# Redesigning a minibinder for a Nonlabens hydroxymethyltransferase

The surface this binder covers takes in a short helix, the loop that follows it, and several neighbouring strands bearing aromatic, aliphatic and charged side chains. It belongs to 3-methyl-2-oxobutanoate hydroxymethyltransferase from Nonlabens, though the sequence may represent just one domain. Nothing here was tested at the bench: all structures and effects on binding are model predictions.

The target: MSEKQKPAEAVRDFFDFFHKKDTVSMKLMMVDHIILNSLIISETKGRKIIHTPVDSFLKSIAQIPDSVSFEERLIQIKTTNSKDIATVNASYEFYMNEGFTHNGTNVFTLLYIDDKWKIASITDTRQYP

The starting binder, a helical design of 63 residues: MTPAEQSAQLIAFAFAFFVFEIPPDKKKLAGMTDEDKAALLKKMKSARPDLSDEELQDFVDEI

Here is the predicted structure of the unmutated complex.
Amino acid sequence: MSEKQKPAEAVRDFFDFFHKKDTVSMKLMMVDHIILNSLIISETKGRKIIHTPVDSFLKSIAQIPDSVSFEERLIQIKTTNSKDIATVNASYEFYMNEGFTHNGTNVFTLLYIDDKWKIASITDTRQYP
Amino acid sequence: MTPAEQSAQLIAFAFAFFVFEIPPDKKKLAGMTDEDKAALLKKMKSARPDLSDEELQDFVDEI
């Protein structure tokens, strides 16, 4: 019998799949009807909330040409875990073609189902000058 | 690098900014021609057929 996976380990696995564009494995880590939200903050355009359909999100990632490298580099991870529910706050720096683009924070919510942590929502903020 | 290879790299790079919803970096995308932007629009429409032509053009106009 294997050890119970930690919520933060599930989030790290998710980003490994993300960096490989392994959208099949990414989807398997998600609950049905996962909620993907972003708060976009622009000094010139104000604030707005974007709700992203999961299939559009995954399809778009799969279509990024292999000539583009990208990395969401996790900086600090804080976990709150109460039995079968967890949150993981992951601050990050984002790089494309080895160039820094921005930083931000993701908040993952996870539910423990079938002996694994599944992602129920990802909410992030992005700040633009 | 040939002009065709440079165009392909710029189009791919701009498309990644679009996918990740990151404002396009004008310095890193400098040199995109009108033809490159037309190819980008086609790629963006294929990836996001749910978005209007105006929404797609708004992104390209920031380049």
């Amino acid at each position: 019998m294997s050890e119970k996976q930690k919520p933060a380990e599930a989030v790290r696995d998710f980003f490994d799949f993300f960096h490989k564009k392994d959208t099949v494995s990414m989807k398997l880590m998600m609950v049905d009807h996962i909620i993907l939200n972003s708060l976009i903050i622009s000094e010139t355009k104000g604030r707005k909330i974007i709700h992203t359909p999961v299939d559009s999100f995954l399809k778009s990632i799969a279509q990024i040409p292999d000539s583009v490298s990208f990395e969401e580099r996790l900086i600090q991870i804080k976990t709150t875990n109460s039995k079968d529910i967890a949150t993981v706050n992951a601050s990050y720096e984002f790089y494309m073609n080895e160039g820094f683009t921005h930083n931000g924070t993701n908040v993952f919510t996870l539910l423990y189902i079938d002996d694994k942590w599944k992602i129920a929502s990802i909410t992030d903020t992005r700040q633009y000058p | 690098m040939t002009p065709a290879e440079q165009s392909a790299q710029l189009i791919a790079f701009a498309f990644a900014f679009f996918v990740f919803e990151i404002p396009p970096d004008k310095k890193k995308l400098a040199g995109m021609t009108d033809e490159d932007k037309a190819a980008l629009l086609k790629k963006m429409k294929s990836a996001r057929p749910d978005l209007s032509d105006e929404e797609l053009q708004d992104f390209v106009d920031e380049i």

In each round, a script alters the baseline, meaning the best design so far, and the variant is compared with it.

1. What does E21D do in the loop after the binder's first helix? Glu21 rests against the target's Ile50, forms a salt bridge with Arg126 and makes a backbone hydrogen bond to Tyr128. The change is predicted to be beneficial and enters the baseline. Asp21 keeps both polar links but leaves Ile50. Next door, binder Phe20 gains a backbone hydrogen bond to Tyr128, while it and Val19 shed some nonpolar contact. The shorter acid may let the loop settle more comfortably.

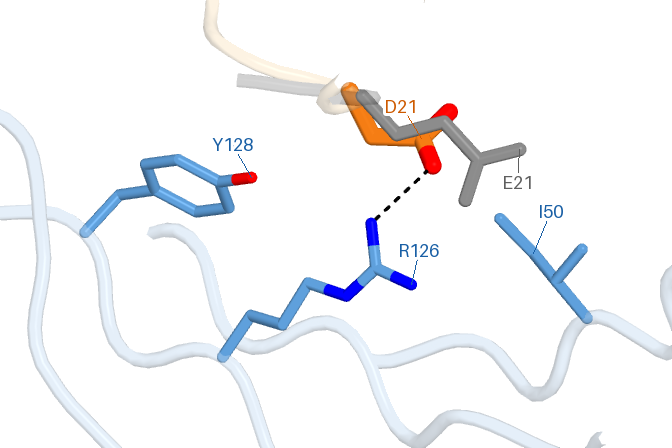
E21D beside target Ile50, Arg126 and Tyr128, with the old side chain in gray, the new one in orange and target residues in blue. Throughout, dashed lines are the polar contacts of just the one model drawn; the text counts only contacts that most of the models share.

2. How does the first helix respond to F17M? The binder's Phe17 lies against target Met96. This swap is also predicted to be beneficial, and it is carried forward. Met17 touches the same residue, so the contacts alone offer no explanation. Perhaps a flexible chain fits against Met96 more easily than a rigid ring.

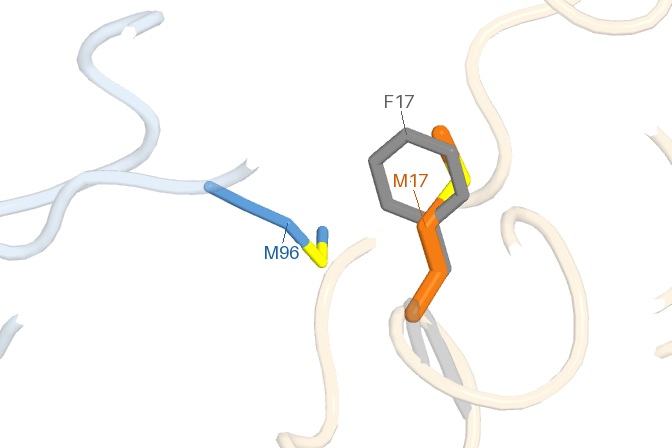
F17M next to the target's Met96.

3. Does it matter which base the second helix carries, as in K43R? In the baseline, binder Lys43 touches target Pro65 and hydrogen bonds to the backbone of Gln63. The predicted effect is neutral, so lysine stays. Arg43 only grazes these residues, which suggests that the lysine's hydrogen bond contributes little.

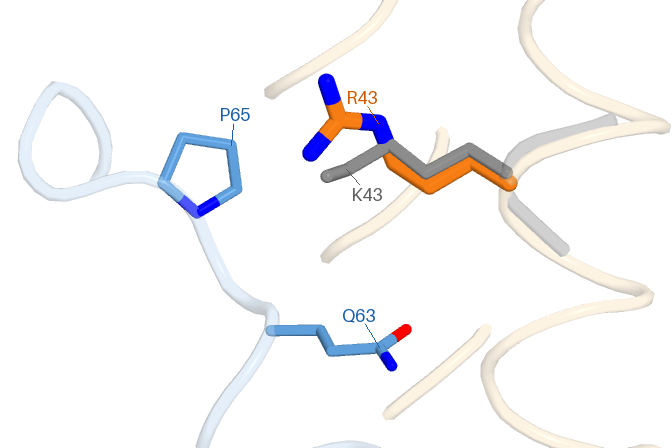
K43R with target Gln63 and Pro65.

4. What happens with F15M, an exchange of ring for chain in the first helix? Binder Phe15 covers the target's Gln63 and Ile64. The change is predicted to be strongly deleterious and is dropped. Met15 touches Pro65 instead, and binder Lys43 loses its own contact with that proline. A broad ring probably covers the end of the target's helix in a way that a slender chain cannot.

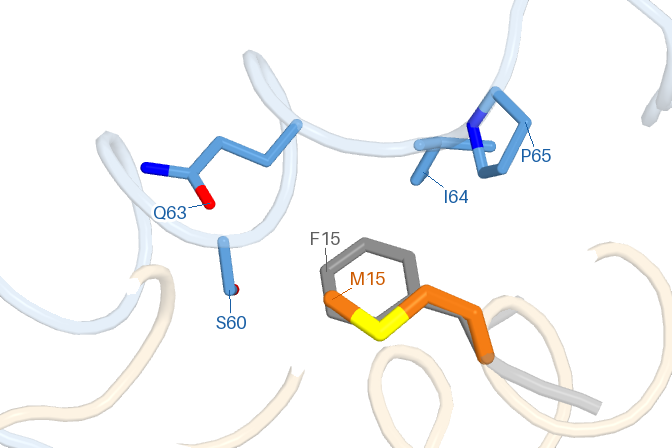
F15M among target Ser60, Gln63, Ile64 and Pro65.

5. How does extra bulk from A12I play out? Ala12, in the binder's first helix, sits against target Pro65. Isoleucine is predicted to be deleterious here, and alanine remains. Ile12 still reaches Pro65, but binder Phe15 loses Ile64, Ile22 loses Tyr128 and Lys43 loses Pro65. Such scattered losses suggest that the branched side chain nudges the whole binder out of position.

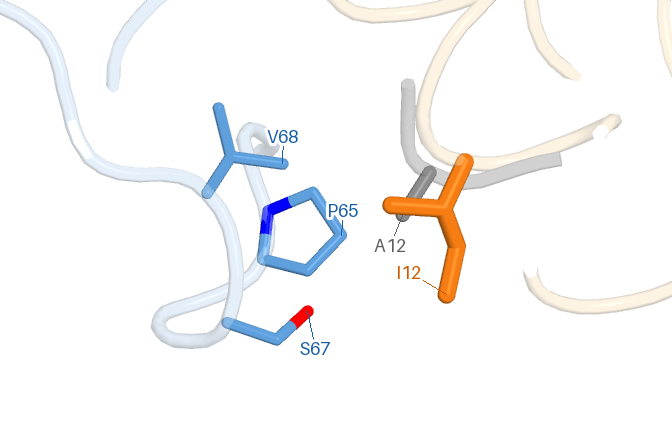
A12I near the target's Pro65, Ser67 and Val68.

6. What comes of pairing F13I with K43M? Phe13, in the binder's first helix, touches target Met96, while Lys43 meets Pro65 and the Gln63 backbone. Together the changes are predicted to be beneficial, and both join the baseline. Ile13 only brushes Val68, Met96 and Asn97. Met43 keeps Pro65 without the hydrogen bond, and binder Ala47 gains a backbone hydrogen bond to Gln63. An uncharged chain may suit the proline, but neither change can be credited alone.

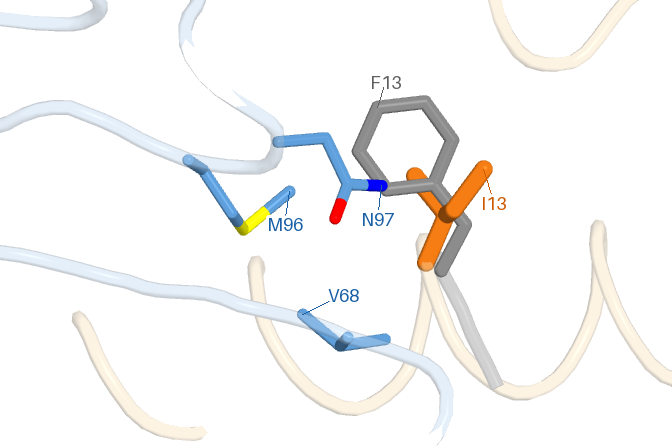
F13I beside target Val68, Met96 and Asn97.

7. Where do V19S and D21E lead together? Binder Val19, late in the first helix, contacts target Ser60 and Ile64, and Asp21 holds Arg126 and Tyr128. The pair is predicted to be strongly deleterious and is discarded. The model cannot place this variant reliably, so its contacts are unknown. Glutamate was less favorable in round 1 but still allowed docking, which casts suspicion on putting a polar serine against Ile64, though that change is not isolated.

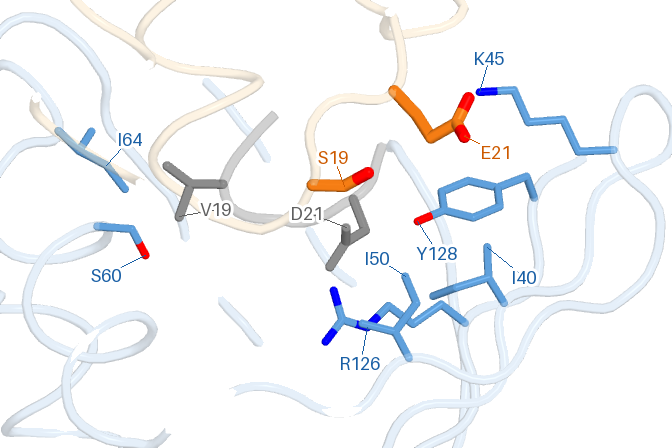
V19S and D21E laid onto the earlier design's pose, with target Ile50, Ser60, Ile64, Arg126 and Tyr128.

8. What does I22P do to the binder's loop? Ile22 nestles among the target's Phe94, Thr101, His102 and Tyr128. The prediction is a deleterious one, so the baseline stands. Pro22 makes only glancing contact with Tyr128, and binder Asp21 loses its salt bridge to Arg126. Proline likely lacks the reach to cover this patch, and its constrained backbone may reshape the loop.

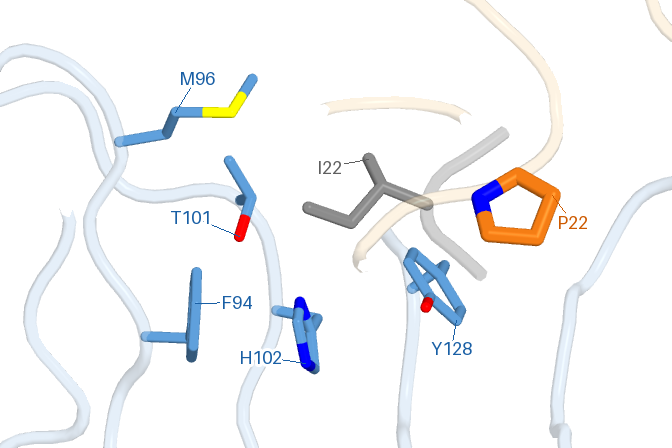
I22P with target Phe94, Met96, Thr101, His102 and Tyr128.

9. What follows when D21G removes a side chain altogether? Binder Asp21 has a salt bridge to target Arg126 and a backbone hydrogen bond to Tyr128. The change is predicted to be neutral and is not adopted. Gly21 keeps only the backbone bond. The salt bridge therefore looks dispensable, and the gain in round 1 may have come from shedding glutamate's length.

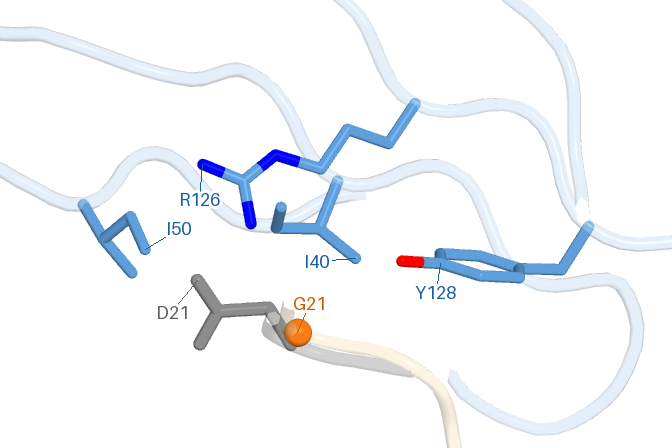
D21G near target Ile40, Ile50, Arg126 and Tyr128.

10. How does a different ring fare in F15H? The binder's Phe15 still lies over target Gln63 and Ile64. Histidine is predicted to be strongly deleterious, and phenylalanine is retained. His15 merely skims Gln63, Ile64 and Pro65, although binder Phe20 picks up Ile61 and Ser46 hydrogen bonds to Gln63. Taken with the methionine result, this suggests that the site needs a side chain that is both broad and nonpolar.

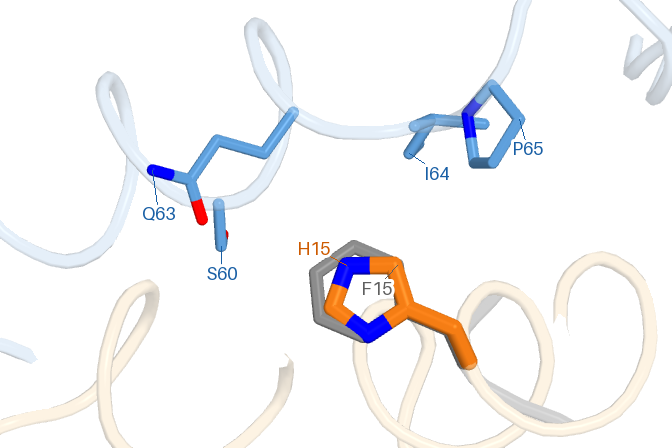
F15H among the target's Ser60, Gln63, Ile64 and Pro65.

11. What is the effect of trading charge for hydrophobicity with R48L and E62I? Arg48, in the loop after the binder's second helix, leans on target Ser56, and Glu62 in the third helix just reaches Lys45. The combination is predicted to be strongly deleterious and is set aside. No dependable bound arrangement emerges. The charges may suit these polar surroundings or support the binder's own fold, but the two changes cannot be separated.

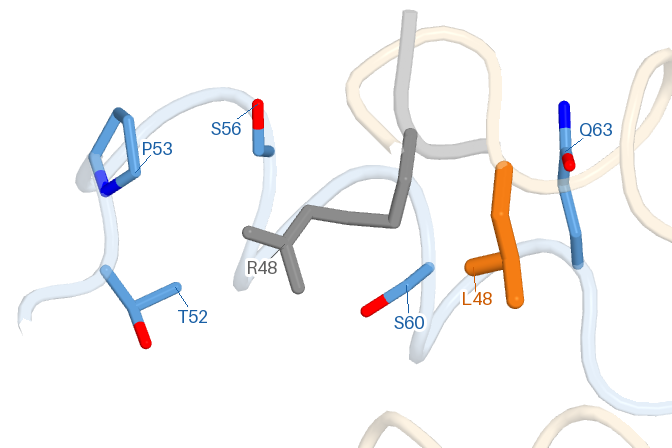
R48L laid onto the earlier design's pose, near target Thr52, Pro53, Ser56, Ser60 and Gln63.

12. What about shortening side chains with S46G and E62D? Ser46, in the binder's second helix, makes a backbone hydrogen bond to target Lys59, and Glu62 lightly touches Lys45. The pair is predicted to be neutral, leaving the baseline as it is. Gly46 preserves the backbone bond and Asp62 forms a salt bridge with Lys45, while binder Ala16 loses Met96. These shifts may be minor, or they may cancel.

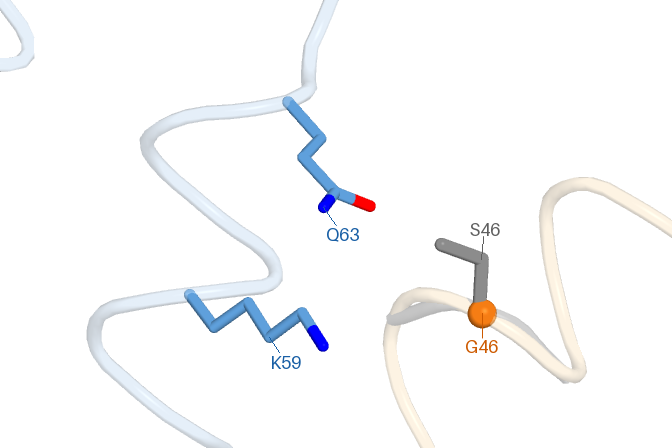
S46G beside target Lys59 and Gln63.

13. How does D21G behave alongside S46N? Binder Asp21 engages target Arg126 and Tyr128, and Ser46 has its backbone bond to Lys59. The predicted result is again neutral, and neither change is kept. Both backbone bonds survive, but the salt bridge goes. Asn46 adds a hydrogen bond to Gln63 as binder Ala47 loses its own. Since D21G alone was neutral, asparagine appears to make little net difference.

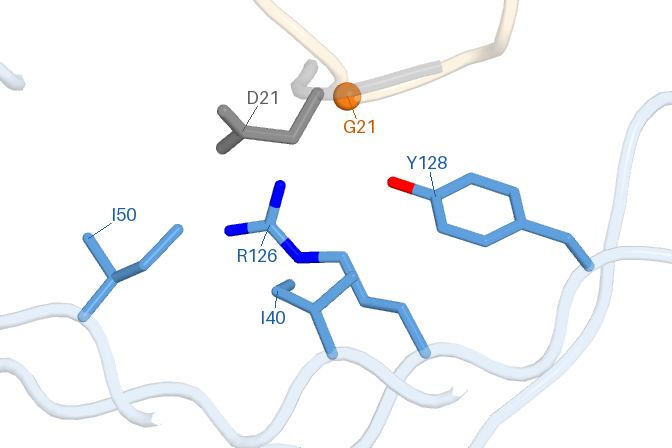
D21G, from the variant that also carries S46N, with target Ile40, Ile50, Arg126 and Tyr128.

14. What does a larger side chain bring in A16I? Ala16, in the binder's first helix, faces target Val68 and Met96. The change is predicted to be deleterious and goes no further. Yet Ile16 keeps both neighbours and adds Ile64 and Phe70, while binder Ser46 gains a hydrogen bond to Gln63. The contacts do not explain the decline, although crowding in a space suited to alanine is plausible.

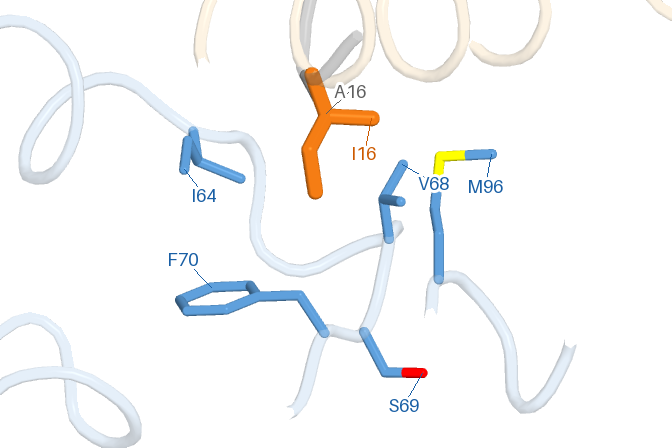
A16I among target Ile64, Val68, Ser69, Phe70 and Met96.

15. How do I13S and F20V work out together? Binder Ile13 sits loosely by target Val68, Met96 and Asn97. Phe20, at the end of the first helix, reaches among Phe18, Ile64, Phe70 and Phe94, with a backbone hydrogen bond to Arg126. This pairing is predicted to be strongly deleterious and is rejected. Ser13 is as peripheral as Ile13. Val20 retains only Phe94 and the backbone bond, and binder Ile22 loses Phe94. An underfilled pocket is the likelier cause, though F20V is never tried alone.

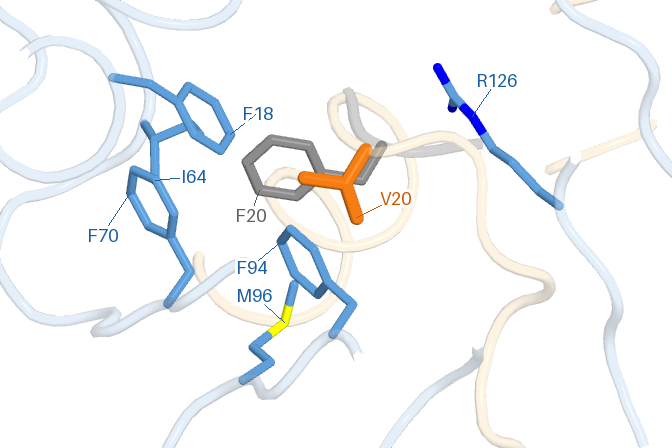
F20V with the target's Phe18, Ile64, Phe70, Phe94, Met96 and Arg126.

16. Does the branching pattern matter in I22L? The binder's Ile22 contacts target Phe94, Thr101, His102 and Tyr128. Leucine is predicted to be neutral, so isoleucine stays. Leu22 exchanges Phe94 for Met96 and keeps the rest, and binder Ser46 gains a hydrogen bond to Gln63. Either isomer seems able to cover the patch that proline leaves bare.

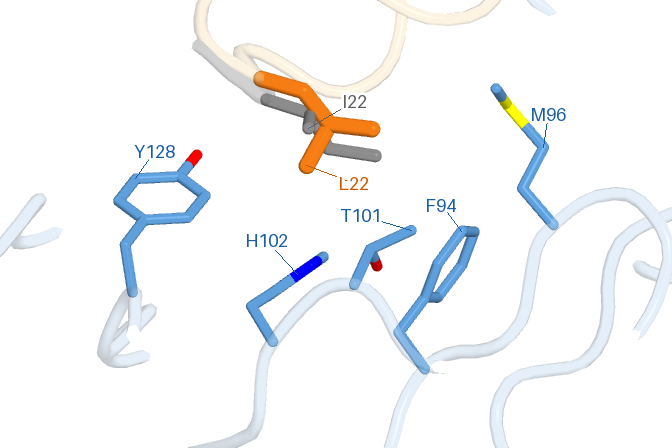
I22L beside target Phe94, Met96, Thr101, His102 and Tyr128.

The best design overall is the baseline from round 6, carrying F13I, F17M, D21 in place of Glu21 (E21D) and K43M. Taken together, these changes are predicted to be strongly beneficial relative to the start, and the interface is modelled with confidence.

Its sequence: MTPAEQSAQLIAIAFAMFVFDIPPDKKKLAGMTDEDKAALLKMMKSARPDLSDEELQDFVDEI

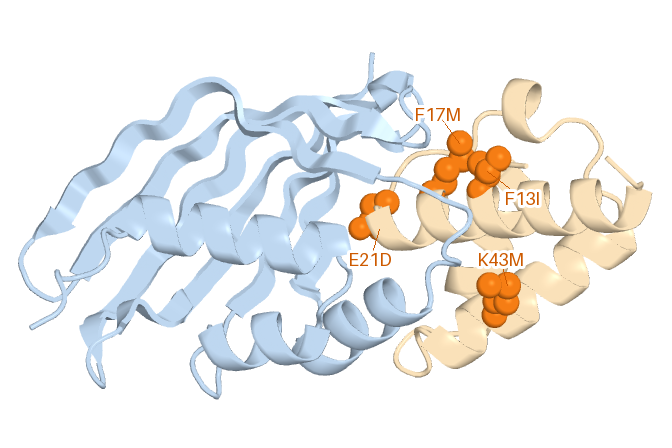
The whole final complex, with the target in pale blue, the binder in pale orange and side chains that differ from the start as orange spheres.

So what does this target want? The predictions favor a nonpolar core built on the binder's first helix and the loop after it. Phe15 should cover target Gln63 and Ile64, with alanines at binder positions 12 and 16 facing Pro65 and Val68. Methionine is preferred to phenylalanine at 17, and isoleucine or leucine serves at 22. Phe20 in the aromatic pocket and Val19 against Ile64 also look worth keeping, though the evidence comes from paired changes, as does the support for Ile13 and Met43.

The polar positions are often more forgiving. Aspartate or glycine at binder position 21 and serine, glycine or asparagine at 46 all preserve backbone hydrogen bonds to the target, and side-chain salt bridges show no clear predicted benefit. The predictions argue against methionine or histidine at 15, isoleucine at 12 or 16, glutamate at 21, proline at 22, shrinking the side chains at 13 and 20 together, and making Arg48 and Glu62 both hydrophobic.